Antibody variants against a bacterial DUF4248 domain-containing protein

A tryptophan, the only one in this bacterial DUF4248 domain-containing protein, sits on a helix in the site that an antibody Fv is modelled to cover. The site also takes in neighbouring helices and loops at both ends of the target chain.

Target sequence: MEDEPVFRIRTYRKKELAHLYCPDITERCAIRTLTHWIKLNKELYAALLHTGYTPRARTFVPKQVSIIVRYLDEP

Starting antibody: VH: QVQLVQSGAEVKKPGASVKVSCKASGYTFNAGSMHWVRQAPGQGLEWIGYIKTLPGIPYYNQKFKNRVTMTRDTSTSTAYMELSRLRSEDTAVYYCARTEYREEIERKIIDIWGQGTTLTVSS VL: DIQMTQSPSSLSASVGDRVTITCKASQSLLSNGNNYLNWYQQKPGKAPKLLIYAASYLESGVPSRFSGSGSGTDFTLTISPVQAEDFATYYCQQNYSKPYTFGAGTKLELK

Computed backbone of the complex, before any changes:
Amino acid sequence: MEDEPVFRIRTYRKKELAHLYCPDITERCAIRTLTHWIKLNKELYAALLHTGYTPRARTFVPKQVSIIVRYLDEP
Amino acid sequence: QVQLVQSGAEVKKPGASVKVSCKASGYTFNAGSMHWVRQAPGQGLEWIGYIKTLPGIPYYNQKFKNRVTMTRDTSTSTAYMELSRLRSEDTAVYYCARTEYREEIERKIIDIWGQGTTLTVSS
Amino acid sequence: DIQMTQSPSSLSASVGDRVTITCKASQSLLSNGNNYLNWYQQKPGKAPKLLIYAASYLESGVPSRFSGSGSGTDFTLTISPVQAEDFATYYCQQNYSKPYTFGAGTKLELK
Repeated sequence: MEDEPVFRIRTYRKKELAHLYCPDITERCAIRTLTHWIKLNKELYAALLHTGYTPRARTFVPKQVSIIVRYLDEP
Repeated sequence: QVQLVQSGAEVKKPGASVKVSCKASGYTFNAGSMHWVRQAPGQGLEWIGYIKTLPGIPYYNQKFKNRVTMTRDTSTSTAYMELSRLRSEDTAVYYCARTEYREEIERKIIDIWGQGTTLTVSS
Repeated sequence: DIQMTQSPSSLSASVGDRVTITCKASQSLLSNGNNYLNWYQQKPGKAPKLLIYAASYLESGVPSRFSGSGSGTDFTLTISPVQAEDFATYYCQQNYSKPYTFGAGTKLELK
């Protein structure tokens, strides 16, 4: 399907988004890494928490993806 | 006021390395990325890559991947680009450039550039 | 890699003229209703300056005599009327996919 060479704002599973940010490591390591990056950035973490995000979340909704990209740039 | 101030001009011999600095002020350095772009004399612009300032992960244009290293120091709001194994065709002005978010398209774009650092590589 | 072809490579104009510069991408830059194509102005010895982002959005502080249009693969920067300070080189740039690439530039010269 899709042939979207540019990153889109949409719903992502956490593992999917983590892989886009960290394509050269395992999915488990990528999830851990993205989770760490989010917590490391206090402004990002606070903004995500306001949307109902928890570290155990398995999915990012479009608003959360937009916030992540605002702080971490697109993958 | 957003400002990117780069280190001064460099003259190097082939085979050497150069490290250019780019000090940022007037915005939240940790919330963005820093791009590097070069321009050979009389030529167009060439994108080298960028580094996400937090967490400090670079992405390099494959043309440069084995010769370029991008880093940053979040405590001084300074980004660095090092280019190794220099050749005469690396003679160029090297620019740092930051991105800022544009709400209309929900994406960051390059909007502010440093003044440029001239590198001359000659034998 | 996406190639960006600008034309013309140079042109001469007088103050007051209408100038059109084109940029063609080797593949579509359109996604989600947005075109990931930007225009920059560069004067000799100076860093590039953002004029237009996403094909048609005028950057804050840029005079309205600059406009951008086009979609997909074909884009146009228009300057009307040309002013003395507009003699410079203009670059299109795609931020659709990495590596980001620029056109070769169009030099606008005083006739």

All structures and outcomes here are a model's predictions, plausible but not confirmed by experiment. Antibody residues carry H: for the heavy chain or L: for the light chain, and target residues have no prefix. Numbering runs sequentially along each chain. Each variant is built on the best design so far, called the template, and compared with it.

1. Q: What does H:K108N do in CDR-H3? A: It comes out far ahead in the prediction and becomes the template. Lysine lies against R70 and D73, hydrogen-bonding to the R70 backbone and forming a salt bridge with D73. Asparagine stays against D73 but bonds to the V69 backbone. The shorter side chain may let CDR-H1 settle closer, since the backbones of H:N30 and H:G32 gain hydrogen bonds to N41 and the Y71 backbone, respectively.

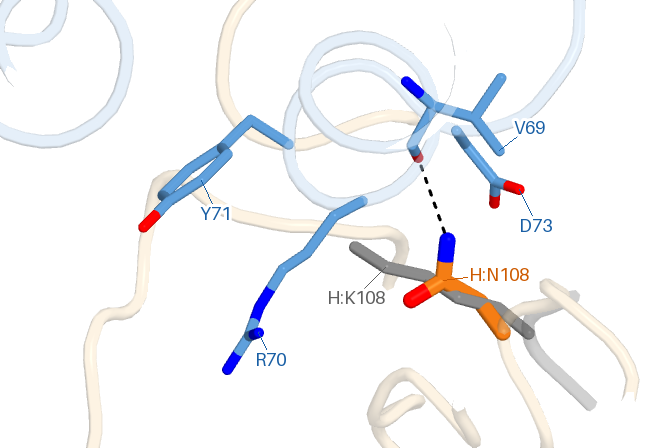
H:K108N is shown with the old side chain in gray, the new one in orange, and target residues V69, R70, Y71 and D73 in blue. Here and below, any dashes link polar atoms that lie close in one sampled model; the discussion ignores those that don't recur across predictions.

2. Q: How does H:N108W fare at the same position? A: This variant falls far behind. Asparagine's contacts with V69 and D73 give way to a tryptophan that the model cannot place reliably. The large ring probably lacks room.

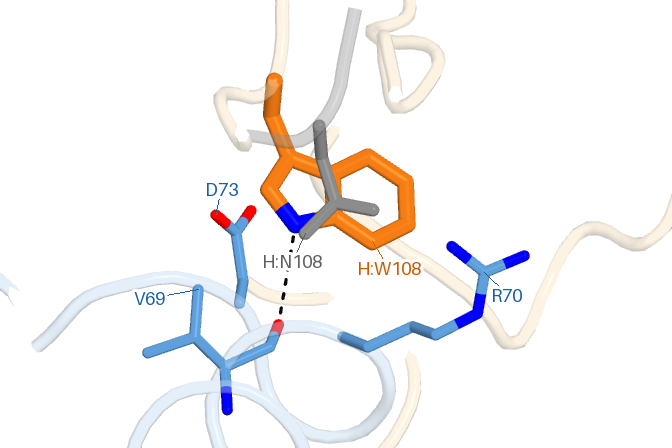
H:N108W is shown beside V69, R70 and D73.

3. Q: What follows from H:Y101R + H:E103D in CDR-H3? A: The prediction puts the pair far behind. Tyrosine rests on R70 and glutamate forms a salt bridge with it, whereas arginine hydrogen-bonds to S66 and the shorter aspartate finds no lasting partner. Releasing R70 may be the cost, though neither mutation is tested alone.

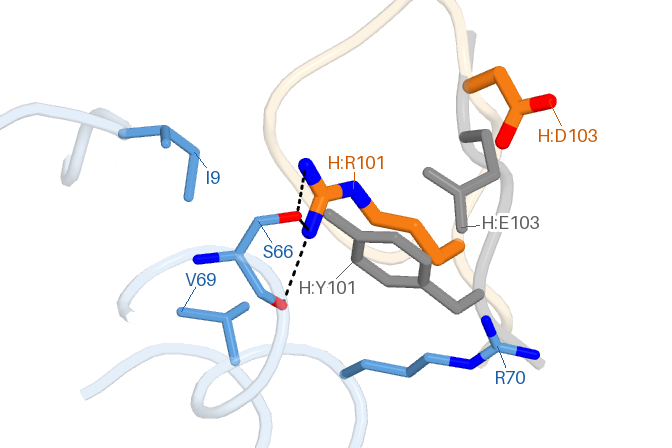
H:Y101R + H:E103D is shown with I9, S66, V69 and R70.

4. Q: Where does H:Y101F land? A: It finishes about level, so the template stays. Phenylalanine keeps the ring against R70 and also touches V69, while H:E106 gains a hydrogen bond to S66. The tyrosine hydroxyl appears dispensable.

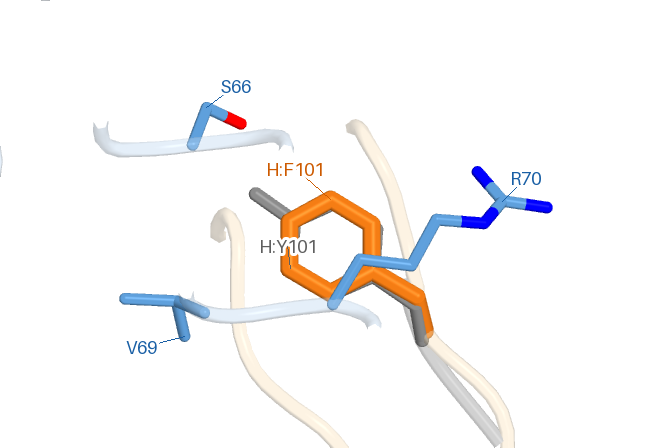
H:Y101F is shown near S66, V69 and R70.

5. Q: What is the effect of H:R107T in CDR-H3? A: The variant comes out behind in the prediction. Arginine lies along E74 and forms a salt bridge with it, while threonine offers only a hydrogen bond. Light-chain contacts with P5 and V6 also disappear. A long, positive side chain seems better suited to this acidic tail.

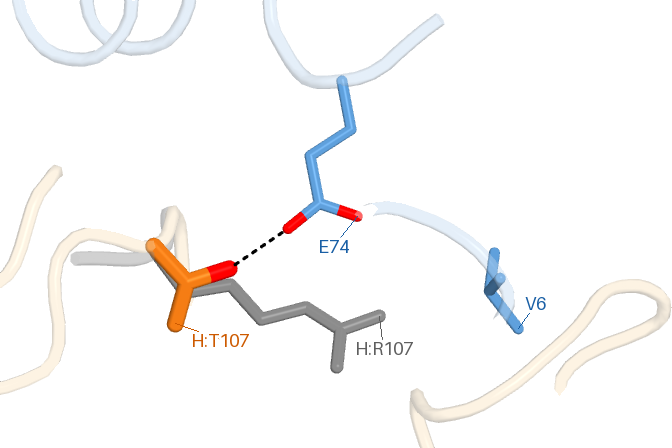
H:R107T is shown with V6 and E74.

6. Q: How does L:Y96K in CDR-L3 compare? A: The result is roughly a tie, and tyrosine is retained. Its ring covers P5 and V6, whereas lysine forms a salt bridge with D3. Nearby, L:N32 gains a hydrogen bond to the V6 backbone and L:S31 loses one to E4. The gains and losses apparently cancel.

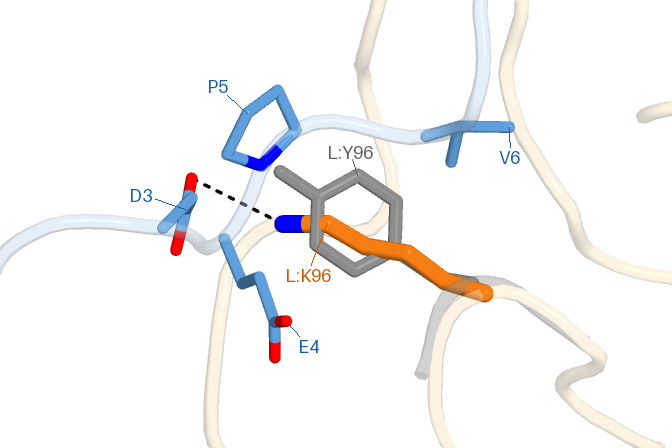
L:Y96K is shown alongside D3, E4, P5 and V6.

7. Q: What happens with H:N30T + H:N108F? A: Together they land far behind the template. In CDR-H1, threonine only grazes N41 and Y71, without the earlier backbone bond to N41. Phenylalanine leans on R70 and D73, but its ring cannot replace asparagine's bond to V69. The result fits a preference for a compact polar residue at H:108, although H:N30T may share the blame.

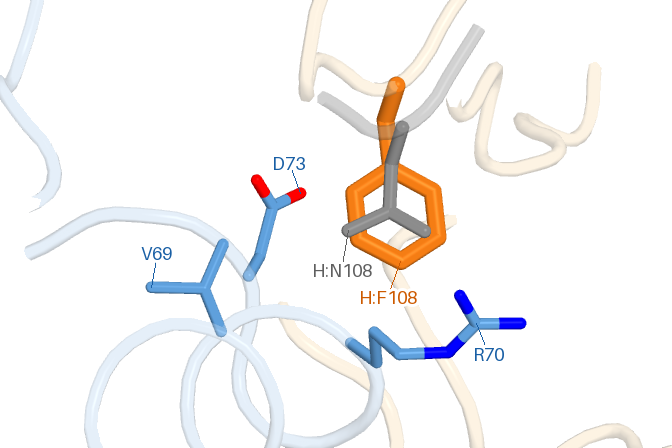
H:N108F is shown with V69, R70 and D73.

8. Q: What does H:G32H do in CDR-H1? A: It drops far behind in the prediction. Glycine's backbone hydrogen-bonds to that of Y71, but histidine holds no stable contact. The antibody shifts on the target, losing bonds to N41 and from H:K52 to E74. Such a close approach between backbones probably leaves no space for a side chain.

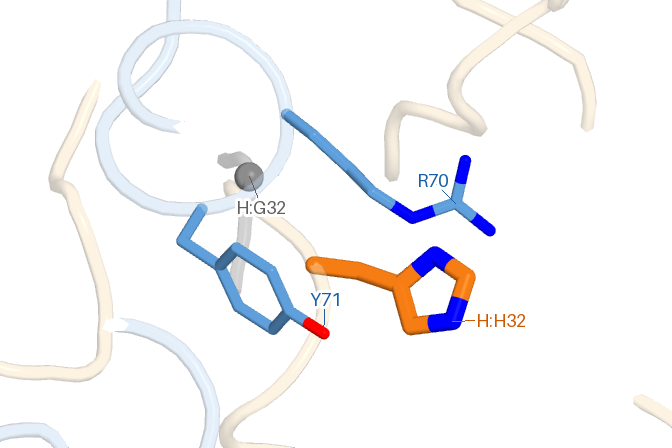
H:G32H is shown near R70 and Y71.

9. Q: How does H:N30E + L:S31A fare? A: The pair comes out ahead, and both mutations enter the template. Glutamate preserves the backbone bond to N41. In CDR-L1, alanine stays against V6 but gives up serine's hydrogen bond to E4. H:T28 gains packing against E43, yet the contacts do not clearly explain the improvement or show which mutation supplies it.

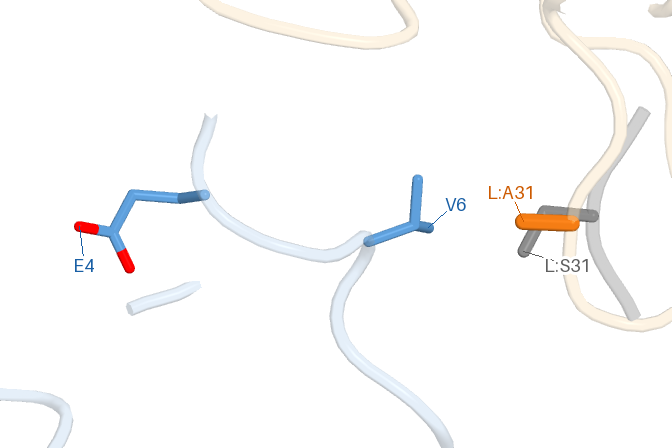
L:S31A is shown beside E4 and V6.

10. Q: Where does H:G32D + H:I57V finish? A: The prediction leaves it far behind. Aspartate loses the backbone bonds that glycine now makes with both R70 and Y71, and the neighbouring contacts with N41 and E43 go too. In CDR-H2, valine touches W37 as isoleucine does, so suspicion falls mainly on H:G32D, though this pair cannot settle the matter.

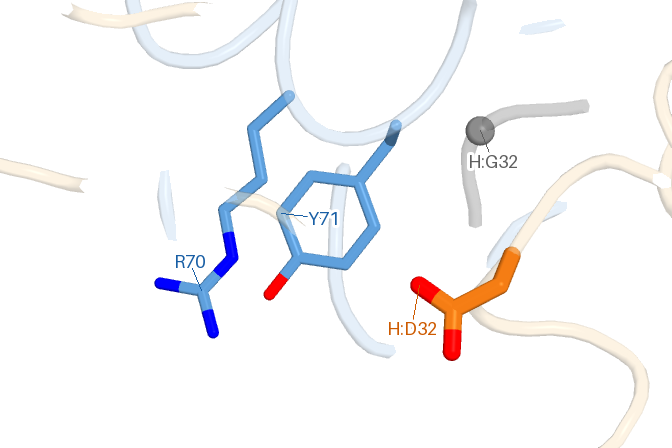
H:G32D is shown with R70 and Y71.

11. Q: What is the effect of H:P55I in CDR-H2? A: This variant moves ahead in the prediction and becomes the template. Proline rests on W37, while isoleucine reaches both W37 and L72. H:K52 also gains packing and a hydrogen bond with L72. The benefit may come from wider coverage of this nonpolar patch, or from freeing the loop of proline's constraint.

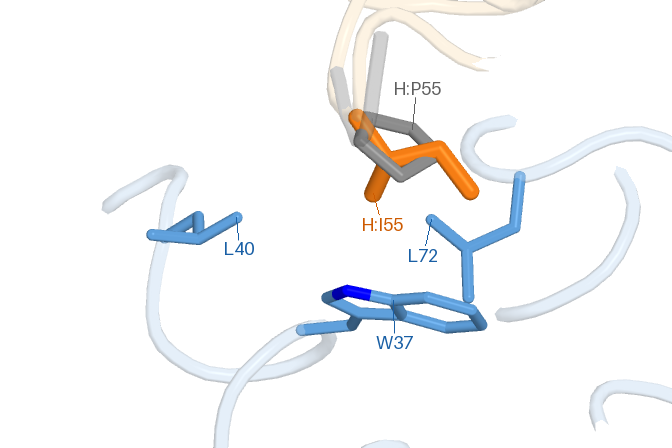
H:P55I is shown among W37, L40 and L72.

12. Q: How does H:T28S in CDR-H1 compare? A: It runs about even and is not carried forward. Threonine hydrogen-bonds to E43, whereas serine merely brushes E43 and Y71. That bond seems to contribute little.

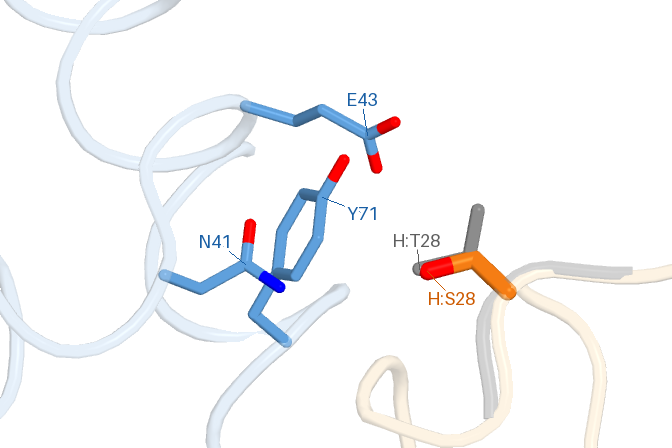
H:T28S is shown near N41, E43 and Y71.

13. Q: What follows from H:G32D + L:L30F? A: This combination trails far behind. The backbone bonds to R70 and Y71 vanish, and H:A31 comes away from Y71. Neither leucine nor phenylalanine at L:30 in CDR-L1 keeps a contact with the target, which suggests that the heavy-chain mutation is responsible.

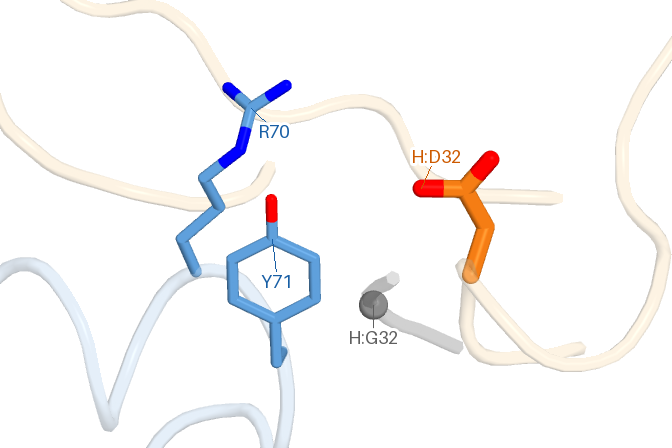
H:G32D is shown beside R70 and Y71.

14. Q: What happens with H:G32M + H:Y101V? A: In the prediction, the pair ends up far behind. Valine still touches R70, but methionine loses glycine's backbone bonds and the antibody changes position. Bonds to N41 and L72 break as well. Crowding at H:32 is again plausible, although removing the ring at H:101 may add to the cost.

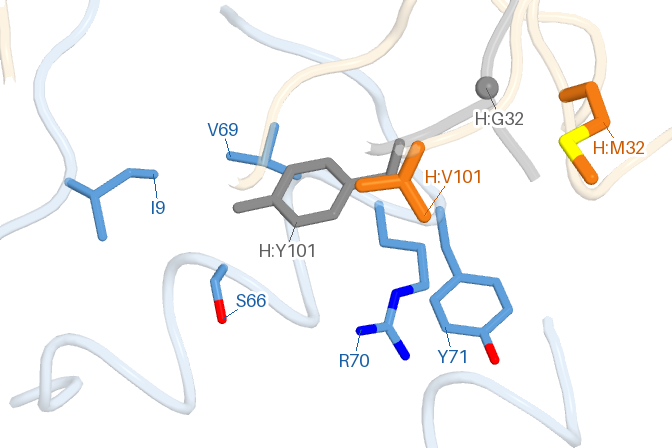
H:G32M + H:Y101V is shown with I9, S66, V69, R70 and Y71.

15. Q: Where does H:I55N + H:Y101F land? A: It comes out about level, leaving the template unchanged. Asparagine contacts W37 and L72 as isoleucine does, and phenylalanine adds S66 and V69 to the contact with R70. Since H:Y101F alone is neutral on an earlier template, H:55 apparently need not be hydrophobic to serve this patch.

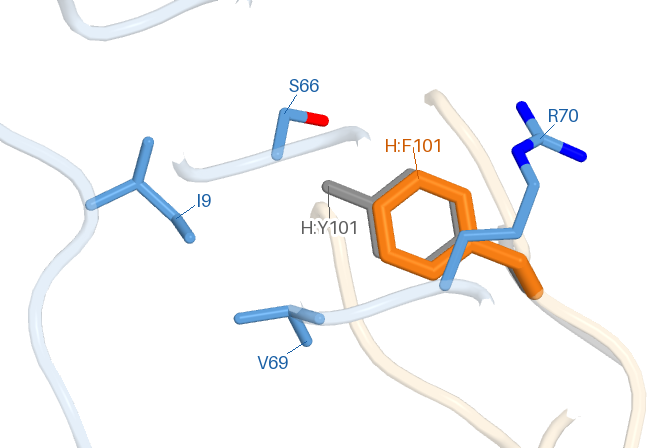
H:Y101F is shown with I9, S66, V69 and R70.

16. Q: What does H:G32D do by itself? A: It falls far behind in the prediction. Aspartate makes no lasting contact in place of glycine's backbone bonds to R70 and Y71. H:E30 loses its bond to N41, H:A31 its packing against Y71, and H:K52 its bond to L72. This mutation alone is therefore enough for a large setback like those in variants 10 and 13.

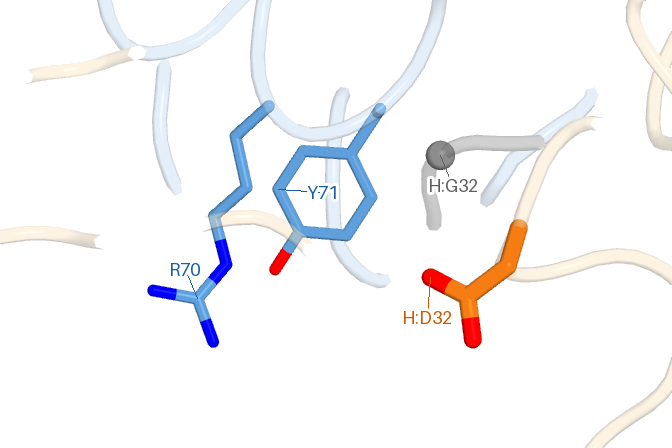
H:G32D is shown next to R70 and Y71.

The best design overall is variant 11, which carries H:N30E + H:P55I + H:K108N + L:S31A. It comes out far ahead of the starting antibody in the prediction, and its interface is modelled with confidence.

Final antibody: VH: QVQLVQSGAEVKKPGASVKVSCKASGYTFEAGSMHWVRQAPGQGLEWIGYIKTLIGIPYYNQKFKNRVTMTRDTSTSTAYMELSRLRSEDTAVYYCARTEYREEIERNIIDIWGQGTTLTVSS VL: DIQMTQSPSSLSASVGDRVTITCKASQSLLANGNNYLNWYQQKPGKAPKLLIYAASYLESGVPSRFSGSGSGTDFTLTISPVQAEDFATYYCQQNYSKPYTFGAGTKLELK

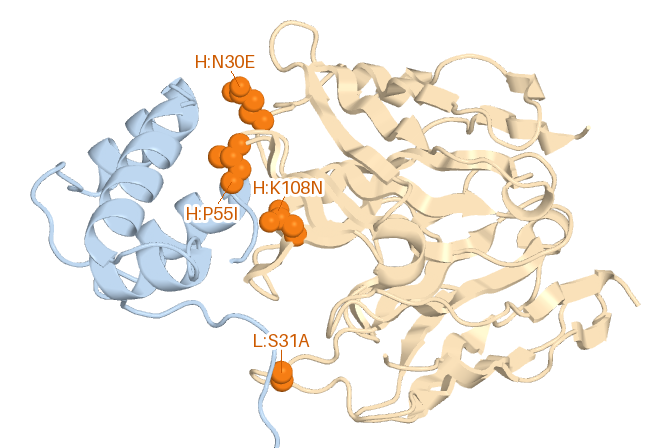
The whole final complex is shown with the target in pale blue, the antibody in pale orange, and side chains that differ from the start as orange spheres.

Against this target, the predictions favor a close heavy-chain fit along V69 to E74, with several hydrogen bonds to the target's backbone. That means glycine at H:32 and a compact polar side chain, asparagine, at H:108. They also favor arginine at H:107 opposite E74, and a residue at H:55 that spans W37 and L72, whether isoleucine or asparagine. Either tyrosine or phenylalanine serves at H:101 against R70, while H:28 and L:96 tolerate the substitutions tried.

The predictions argue against adding a side chain at H:32, placing a long or bulky residue at H:108, giving up the salt bridge to E74, or removing the R70 contacts of H:101 and H:103 together.